# A three-helix minibinder against a DUF1349 protein

The binder covers a surface near the N-terminus of a DUF1349 domain-containing protein from Alphaproteobacteria, where a short helix, neighbouring strands and their loops present hydrophobic side chains among acidic ones. All structures and changes in binding described here are computed, and none has been checked by measurement.

Target: MKLENLIDFEWLNEPENVNFADKEIRLVANANTDFWQALHHQIKKDNAHFFYKKTEGNFSFVVKWRFENTTPFKQCGIMARIDERNWFKASLLSKDENSPEIGTCLTVQGYSDWAGAMLSDMPNEIFYKLERRGDDFVCYYSLDGQTYIRLRQFYLRGVESEIKIGAYLASPQNESFEAVLDEIDFA

Starting binder: QDQASIAREVGLLLKRVRRRRRSGSNDEEERQQLIEMARRILKAAREAGGSEDFIAVAKKILEILER

Folding the sequences together gives this model.
Amino acid sequence: MKLENLIDFEWLNEPENVNFADKEIRLVANANTDFWQALHHQIKKDNAHFFYKKTEGNFSFVVKWRFENTTPFKQCGIMARIDERNWFKASLLSKDENSPEIGTCLTVQGYSDWAGAMLSDMPNEIFYKLERRGDDFVCYYSLDGQTYIRLRQFYLRGVESEIKIGAYLASPQNESFEAVLDEIDFA
Amino acid sequence: QDQASIAREVGLLLKRVRRRRRSGSNDEEERQQLIEMARRILKAAREAGGSEDFIAVAKKILEILER
Repeated sequence: MKLENLIDFEWLNEPENVNFADKEIRLVANANTDFWQALHHQIKKDNAHFFYKKTEGNFSFVVKWRFENTTPFKQCGIMARIDERNWFKASLLSKDENSPEIGTCLTVQGYSDWAGAMLSDMPNEIFYKLERRGDDFVCYYSLDGQTYIRLRQFYLRGVESEIKIGAYLASPQNESFEAVLDEIDFA
Repeated sequence: QDQASIAREVGLLLKRVRRRRRSGSNDEEERQQLIEMARRILKAAREAGGSEDFIAVAKKILEILER
């Protein structure tokens, strides 16, 4: 990671602990944080942490995370966002060590979903890639930075306009979550 | 000065520069304070056996502010 390139990035809901080190950022997600919208159940969570750059047009964007433990439901991933009610996220979302899960959420007009798949093992690092071509997006993950596996192809309204792209982290339960951001840039 | 304290100063410098750019500020006193802070970080990072990243951040900020 080149820290000088982060001058153009901004925070939505900056976490209390942001610590720079050589070629990495150590971050602590605050407890009781998430990005999740279920307006039909009067649930609105938009207090998780998003480090982003505004961009237009086609792109390929990569984030790399390292962590010790993502259980329960601690998240660090990639996000594309138009506004509070219209966004995409990808992360691990594991209940416990025997339930390693990776998945995606596409939120449209305040209605979130979740599509997940089980992993064979709990990873301690992960890459996400998000590619935009016209009004289509494709998200991938990789456990080694070389072999990328497609998670989801999706459409996000407003593709002809500016979008926020970046890294996100959250800790939905009553404990914090520490993770290391090793890479965040356009590819 | 140790690596942890330099890293904290880098974080503060980046936060102040981002805030200044967002606000569109042209405050000359603030600009000079940020230049001095970047120069202190650059010197400290080189003397501490230099994180290349901390050196590069300080240099980039000086380029931006001294134009």

The 67-residue binder meets this surface with helices 1 and 3. Its L14, F54, V57, I61 and I64 cover a patch formed by the target's L3, I7, F20 and A21, while its K15 and R21 pair with the target's E14 and D8. Each round mutates the working design, the best so far, and is judged against it.

## The target's F20 and the D22 loop

Round 1 makes A7G in helix 1, and predicted binding improves. Alanine and glycine both only graze the target's F20. The gains lie elsewhere: the binder's F54 now meets F20, and the backbone of its D53 hydrogen-bonds to the target's D22. Losing the methyl group may let the binder settle more snugly. G7 is carried forward.

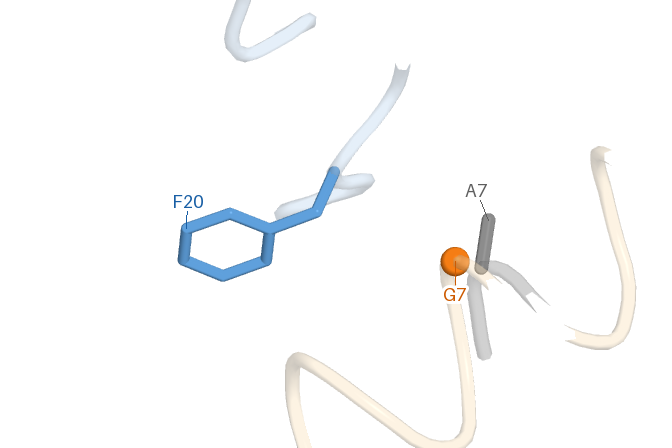
A7G beside the target's F20, with the old side chain gray, the new one orange and target residues blue. Dashes in these pictures mark polar contacts in a single prediction; the text counts only contacts that most of the models share.

Round 2 makes D53N in helix 3, which the model treats as affinity-enhancing. The aspartate sits close to the target's D22, like charge against like. Asparagine keeps the shape without the charge, and trades a hydrogen bond to the target's K23 backbone for bonds to the backbone at M1, L3 and D22. Both the lost repulsion and the new bonds plausibly help, and N53 stays.

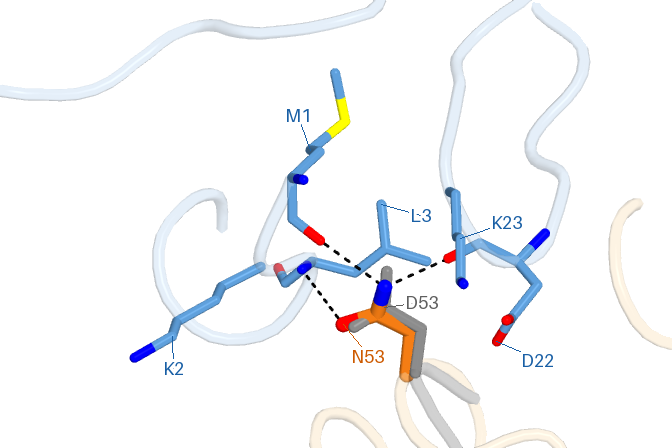
D53N with the target's M1, K2, L3, D22 and K23.

Round 3 combines Q3E in helix 1 with V57L in helix 3, and the binder is predicted to grip better. Q3 has no lasting contact, whereas E3 rests against the target's A21 and hydrogen-bonds to the D22 backbone. Leucine touches the same target residues as valine, L3, E4 and I7, perhaps filling the space more fully. The binder's V10 also reaches the target's F20, and N53 gains a bond to D22 while losing the one to L3. The credit cannot be divided, and both mutations are kept.

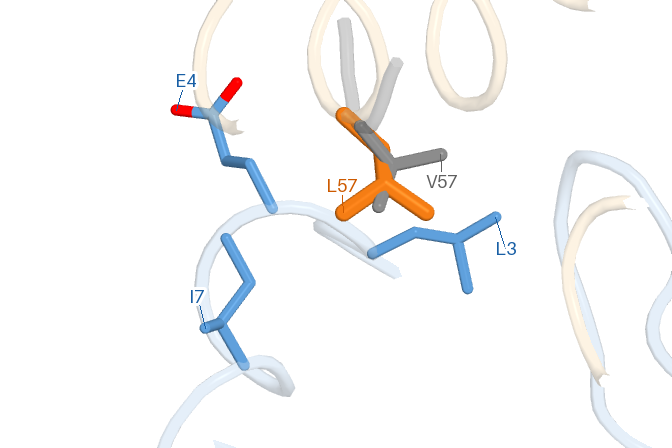
V57L with the target's L3, E4 and I7.

Round 4 makes N53S, and the variant is expected to bind much more weakly. Serine still hydrogen-bonds to the target's D22, but exchanges the bonds to the M1 and D22 backbone for one to K23. The binder's F54 also loses its hold on D22. Since serine is neutral too, removing the charge seems insufficient, and the reach of the amide probably matters. N53 remains.

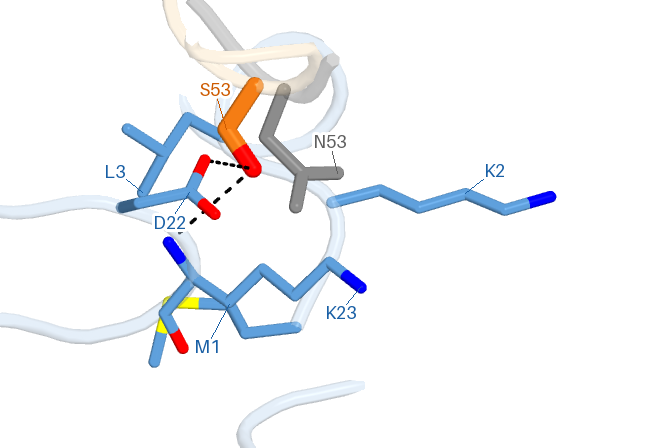
N53S with the target's M1, K2, L3, D22 and K23.

## The target's I7 and the acidic edge

Round 5 pairs L57V with I61M, both in helix 3, and computed affinity declines. Valine keeps the target's L3 and E4 but loses I7, which methionine contacts just as isoleucine does. The binder's E3 and V10 lose their packing against the target's A21 and F20, although its R18 and R22 pick up E10. The shorter side chain at 57 is a reasonable suspect, but it is not tested alone. Neither mutation is kept.

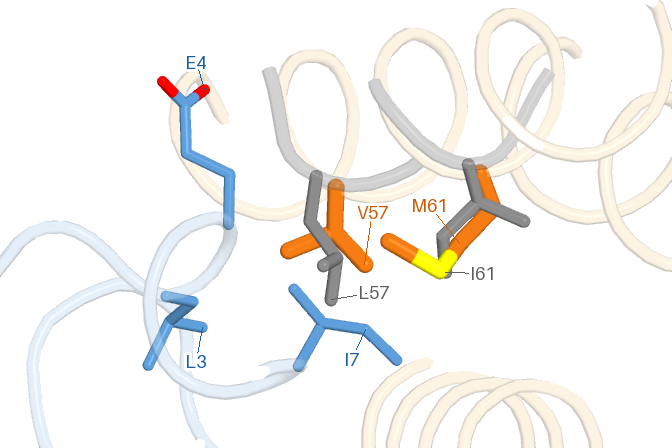
L57V and I61M with the target's L3, E4 and I7.

Round 6 makes K15R in helix 1, with no clear predicted effect. Either positive side chain forms a salt bridge with the target's E14, so the swap changes little. A new bridge from the binder's R22 to the target's E10 brings no evident benefit, and K15 stays.

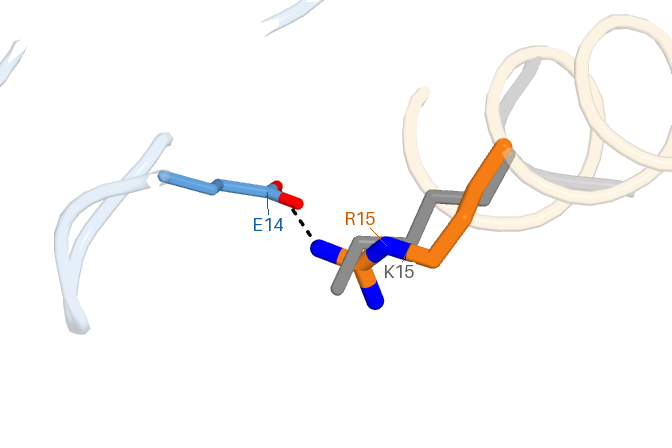
K15R with the target's E14.

Round 7 combines V17H in helix 1 with I61M, and modelled binding improves. Histidine, like valine, only brushes the target's I7, and position 61 stays against I7 as before. The visible change is in nearby binder residues. R18 gives up bonds to the target's L6 and F9 backbone, lies against E10 and takes over the E14 salt bridge from K15, while R21 bonds to the I7 backbone. That rearrangement may explain the gain, but neither mutation can be singled out, especially as I61M also features in round 5. Both join the working design.

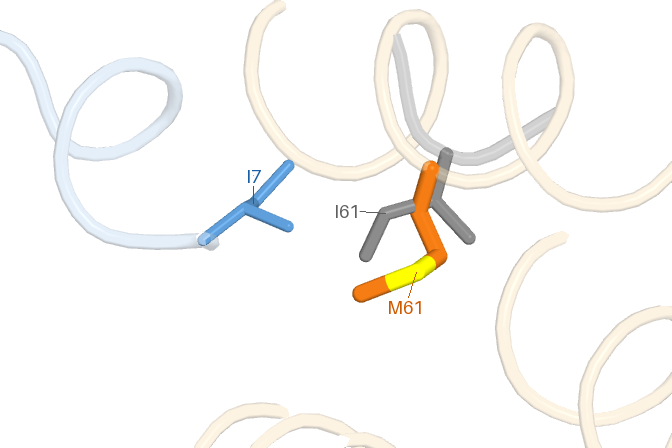
I61M with the target's I7.

Round 8 makes I64T near the end of helix 3, a change predicted to be affinity-neutral. The smaller, more polar threonine nearly loses isoleucine's contact with the target's I7, suggesting that this edge of the hydrophobic cover contributes little. I64 is retained.

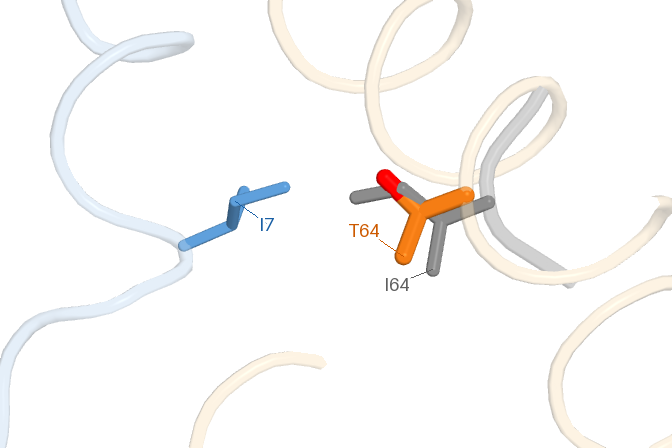
I64T with the target's I7.

Round 9 tries K15R in the current background, and the modelled grip is about the same. K15 now only skims the target's E14, and arginine restores a salt bridge. With the binder's R18 already paired to E14, another partner may be redundant. The mutation is not adopted.

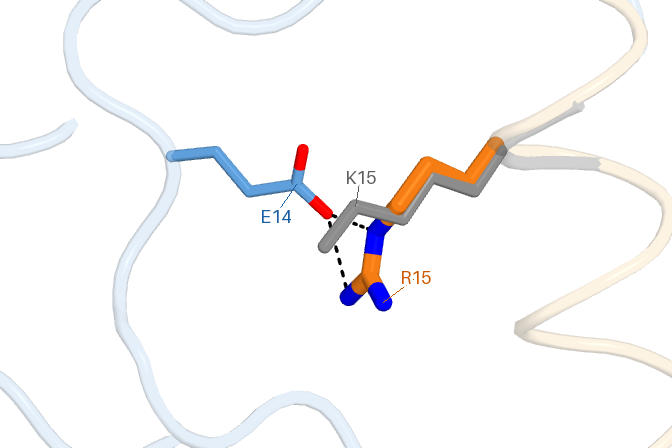
K15R with the target's E14.

## Around the rim of the interface

Round 10 makes R19A in helix 1, and the variant is expected to bind no differently. Neither residue makes a lasting contact with the target, so this particular positive charge appears dispensable. The working design is unchanged.

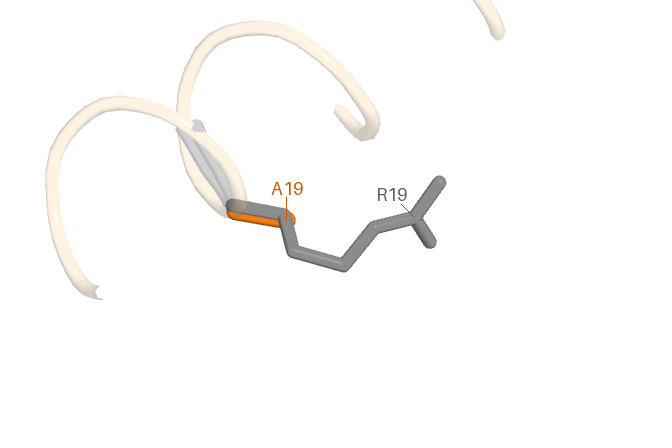
R19A, with no target residue close enough to be drawn.

Round 11 makes G7V, and computed affinity falls sharply. Where glycine hardly meets the target's F20, valine presses against N19, F20 and A21. Yet the binder's E3 loses both A21 and the D22 backbone, and the N53 backbone loses its bond to D22. The branched side chain probably acts as a wedge, which fits glycine also outperforming alanine here. G7 stays.

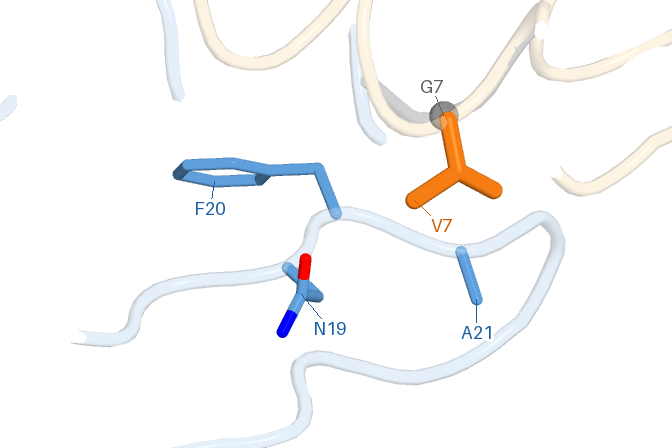
G7V with the target's N19, F20 and A21.

Round 12 makes A56E in helix 3, and the predicted effect is negligible. Alanine rests against the target's E4, and glutamate puts a like charge beside it. The expected penalty does not appear, perhaps because the flexible side chains can turn toward solvent. A56 is kept.

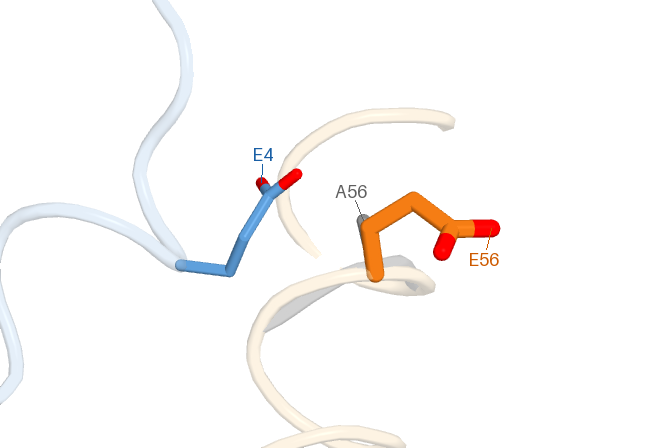
A56E with the target's E4.

Round 13 combines K15S with L57W, and predicted binding deteriorates markedly. Serine loses lysine's faint contact with the target's E14. Tryptophan keeps leucine's contacts with L3 and I7 and adds E4, but the binder's E3, R18 and R21 lose contacts with the target's A21, E10 and I7 backbone, respectively. The bulky ring may push the binder out of position, though a contribution from K15S cannot be excluded. Both are dropped.

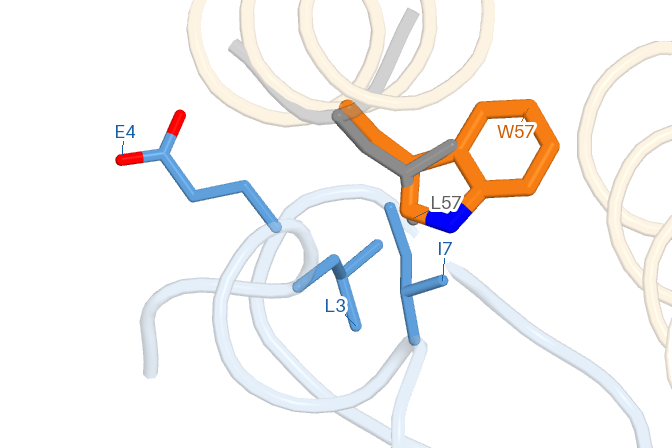
L57W with the target's L3, E4 and I7.

Round 14 makes S51L in the loop before helix 3, which the model finds affinity-neutral. Leucine lies against the target's D22, which serine only grazes, while the binder's A56 loses the target's E4. A hydrophobic side chain probably has little to gain beside a carboxylate. S51 remains.

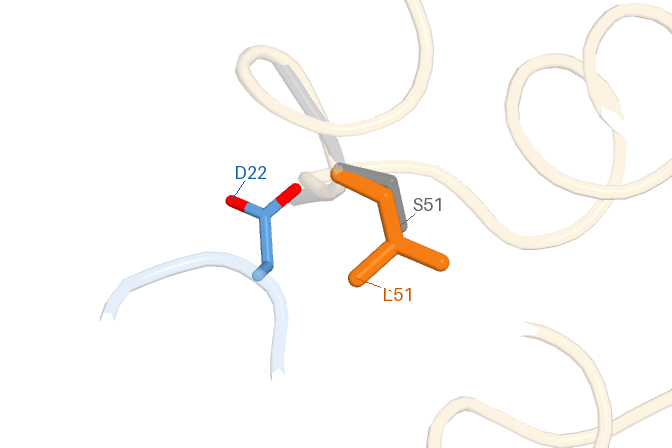
S51L with the target's D22.

Round 15 pairs N26T, in the loop after helix 1, with I64T, and the predicted grip is essentially unchanged. Position 26 stays clear of the target with either residue, and T64 again loosens the contact with the target's I7 at no apparent cost. Neither is carried forward.

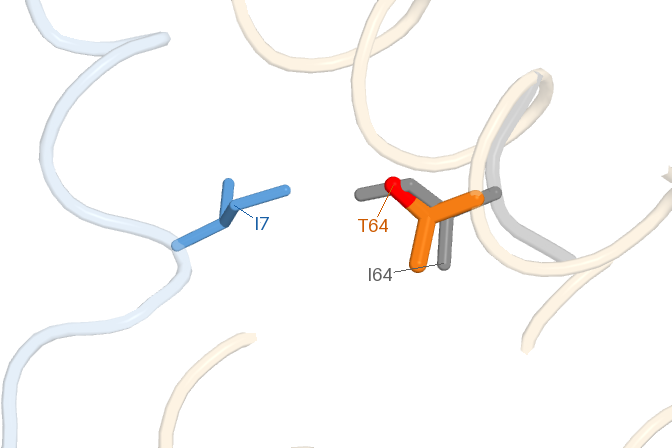
I64T with the target's I7.

Round 16 combines R8E in helix 1 with S51L, and the variant is expected to bind far more weakly. Position 8 has no persistent contact before or after, and L51 loses even serine's light touch on the target's D22. The binder's R21, N53 and A56 lose contacts with the target's F9 backbone, D22 and E4, respectively. Because S51L alone is neutral, suspicion falls on R8E or the combination. Reversing a charge near an acidic surface, or disturbing the binder's own helices, could be responsible, but the contacts do not settle it. Both are dropped.

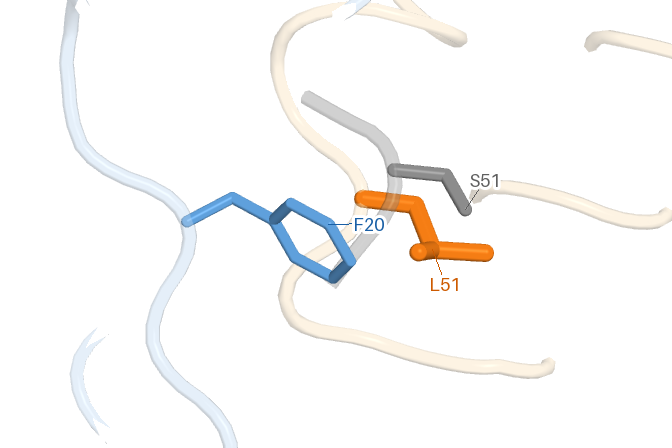
S51L with the target's F20, the old binder laid onto the new pose.

## What this surface asks of a binder

The best design overall comes from round 7 and carries Q3E, A7G, V17H, D53N, V57L and I61M. It is predicted to bind far better than the starting design, and its interface is modelled with confidence.

Final binder: QDEASIGREVGLLLKRHRRRRRSGSNDEEERQQLIEMARRILKAAREAGGSENFIALAKKMLEILER

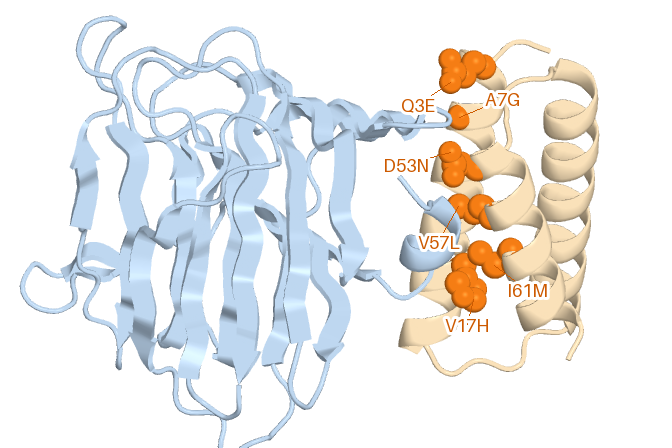
The final complex, with the target pale blue, the binder pale orange and side chains that differ from the start as orange spheres.

The predictions favor a close-fitting hydrophobic cover over the target's L3, I7, F20 and A21, supplied by the binder's V10, L14, F54, L57 and M61. Leucine looks the right size at 57, although valine and tryptophan are compared with it only alongside other mutations. Position 7 does best as glycine, the smallest residue tried opposite the target's F20.

Around that core, the models favor asparagine at binder position 53, bonding to the target's M1 backbone and D22, with the binder's E3 and the backbone of its E52 and F54 also engaging D22. Along the acidic edge, the binder's R18, R21 and R22 pair with the target's E10 and E14. The substitutions tried at binder positions 19, 26, 56 and 64, and K15R or S51L alone, make little predicted difference.

The predictions argue against bulk at binder position 7 and against aspartate or serine at 53, and less certainly against tryptophan at 57 or glutamate at 8. Extra contacts appear to be worth little if they disturb the hydrogen bonds around the target's D22.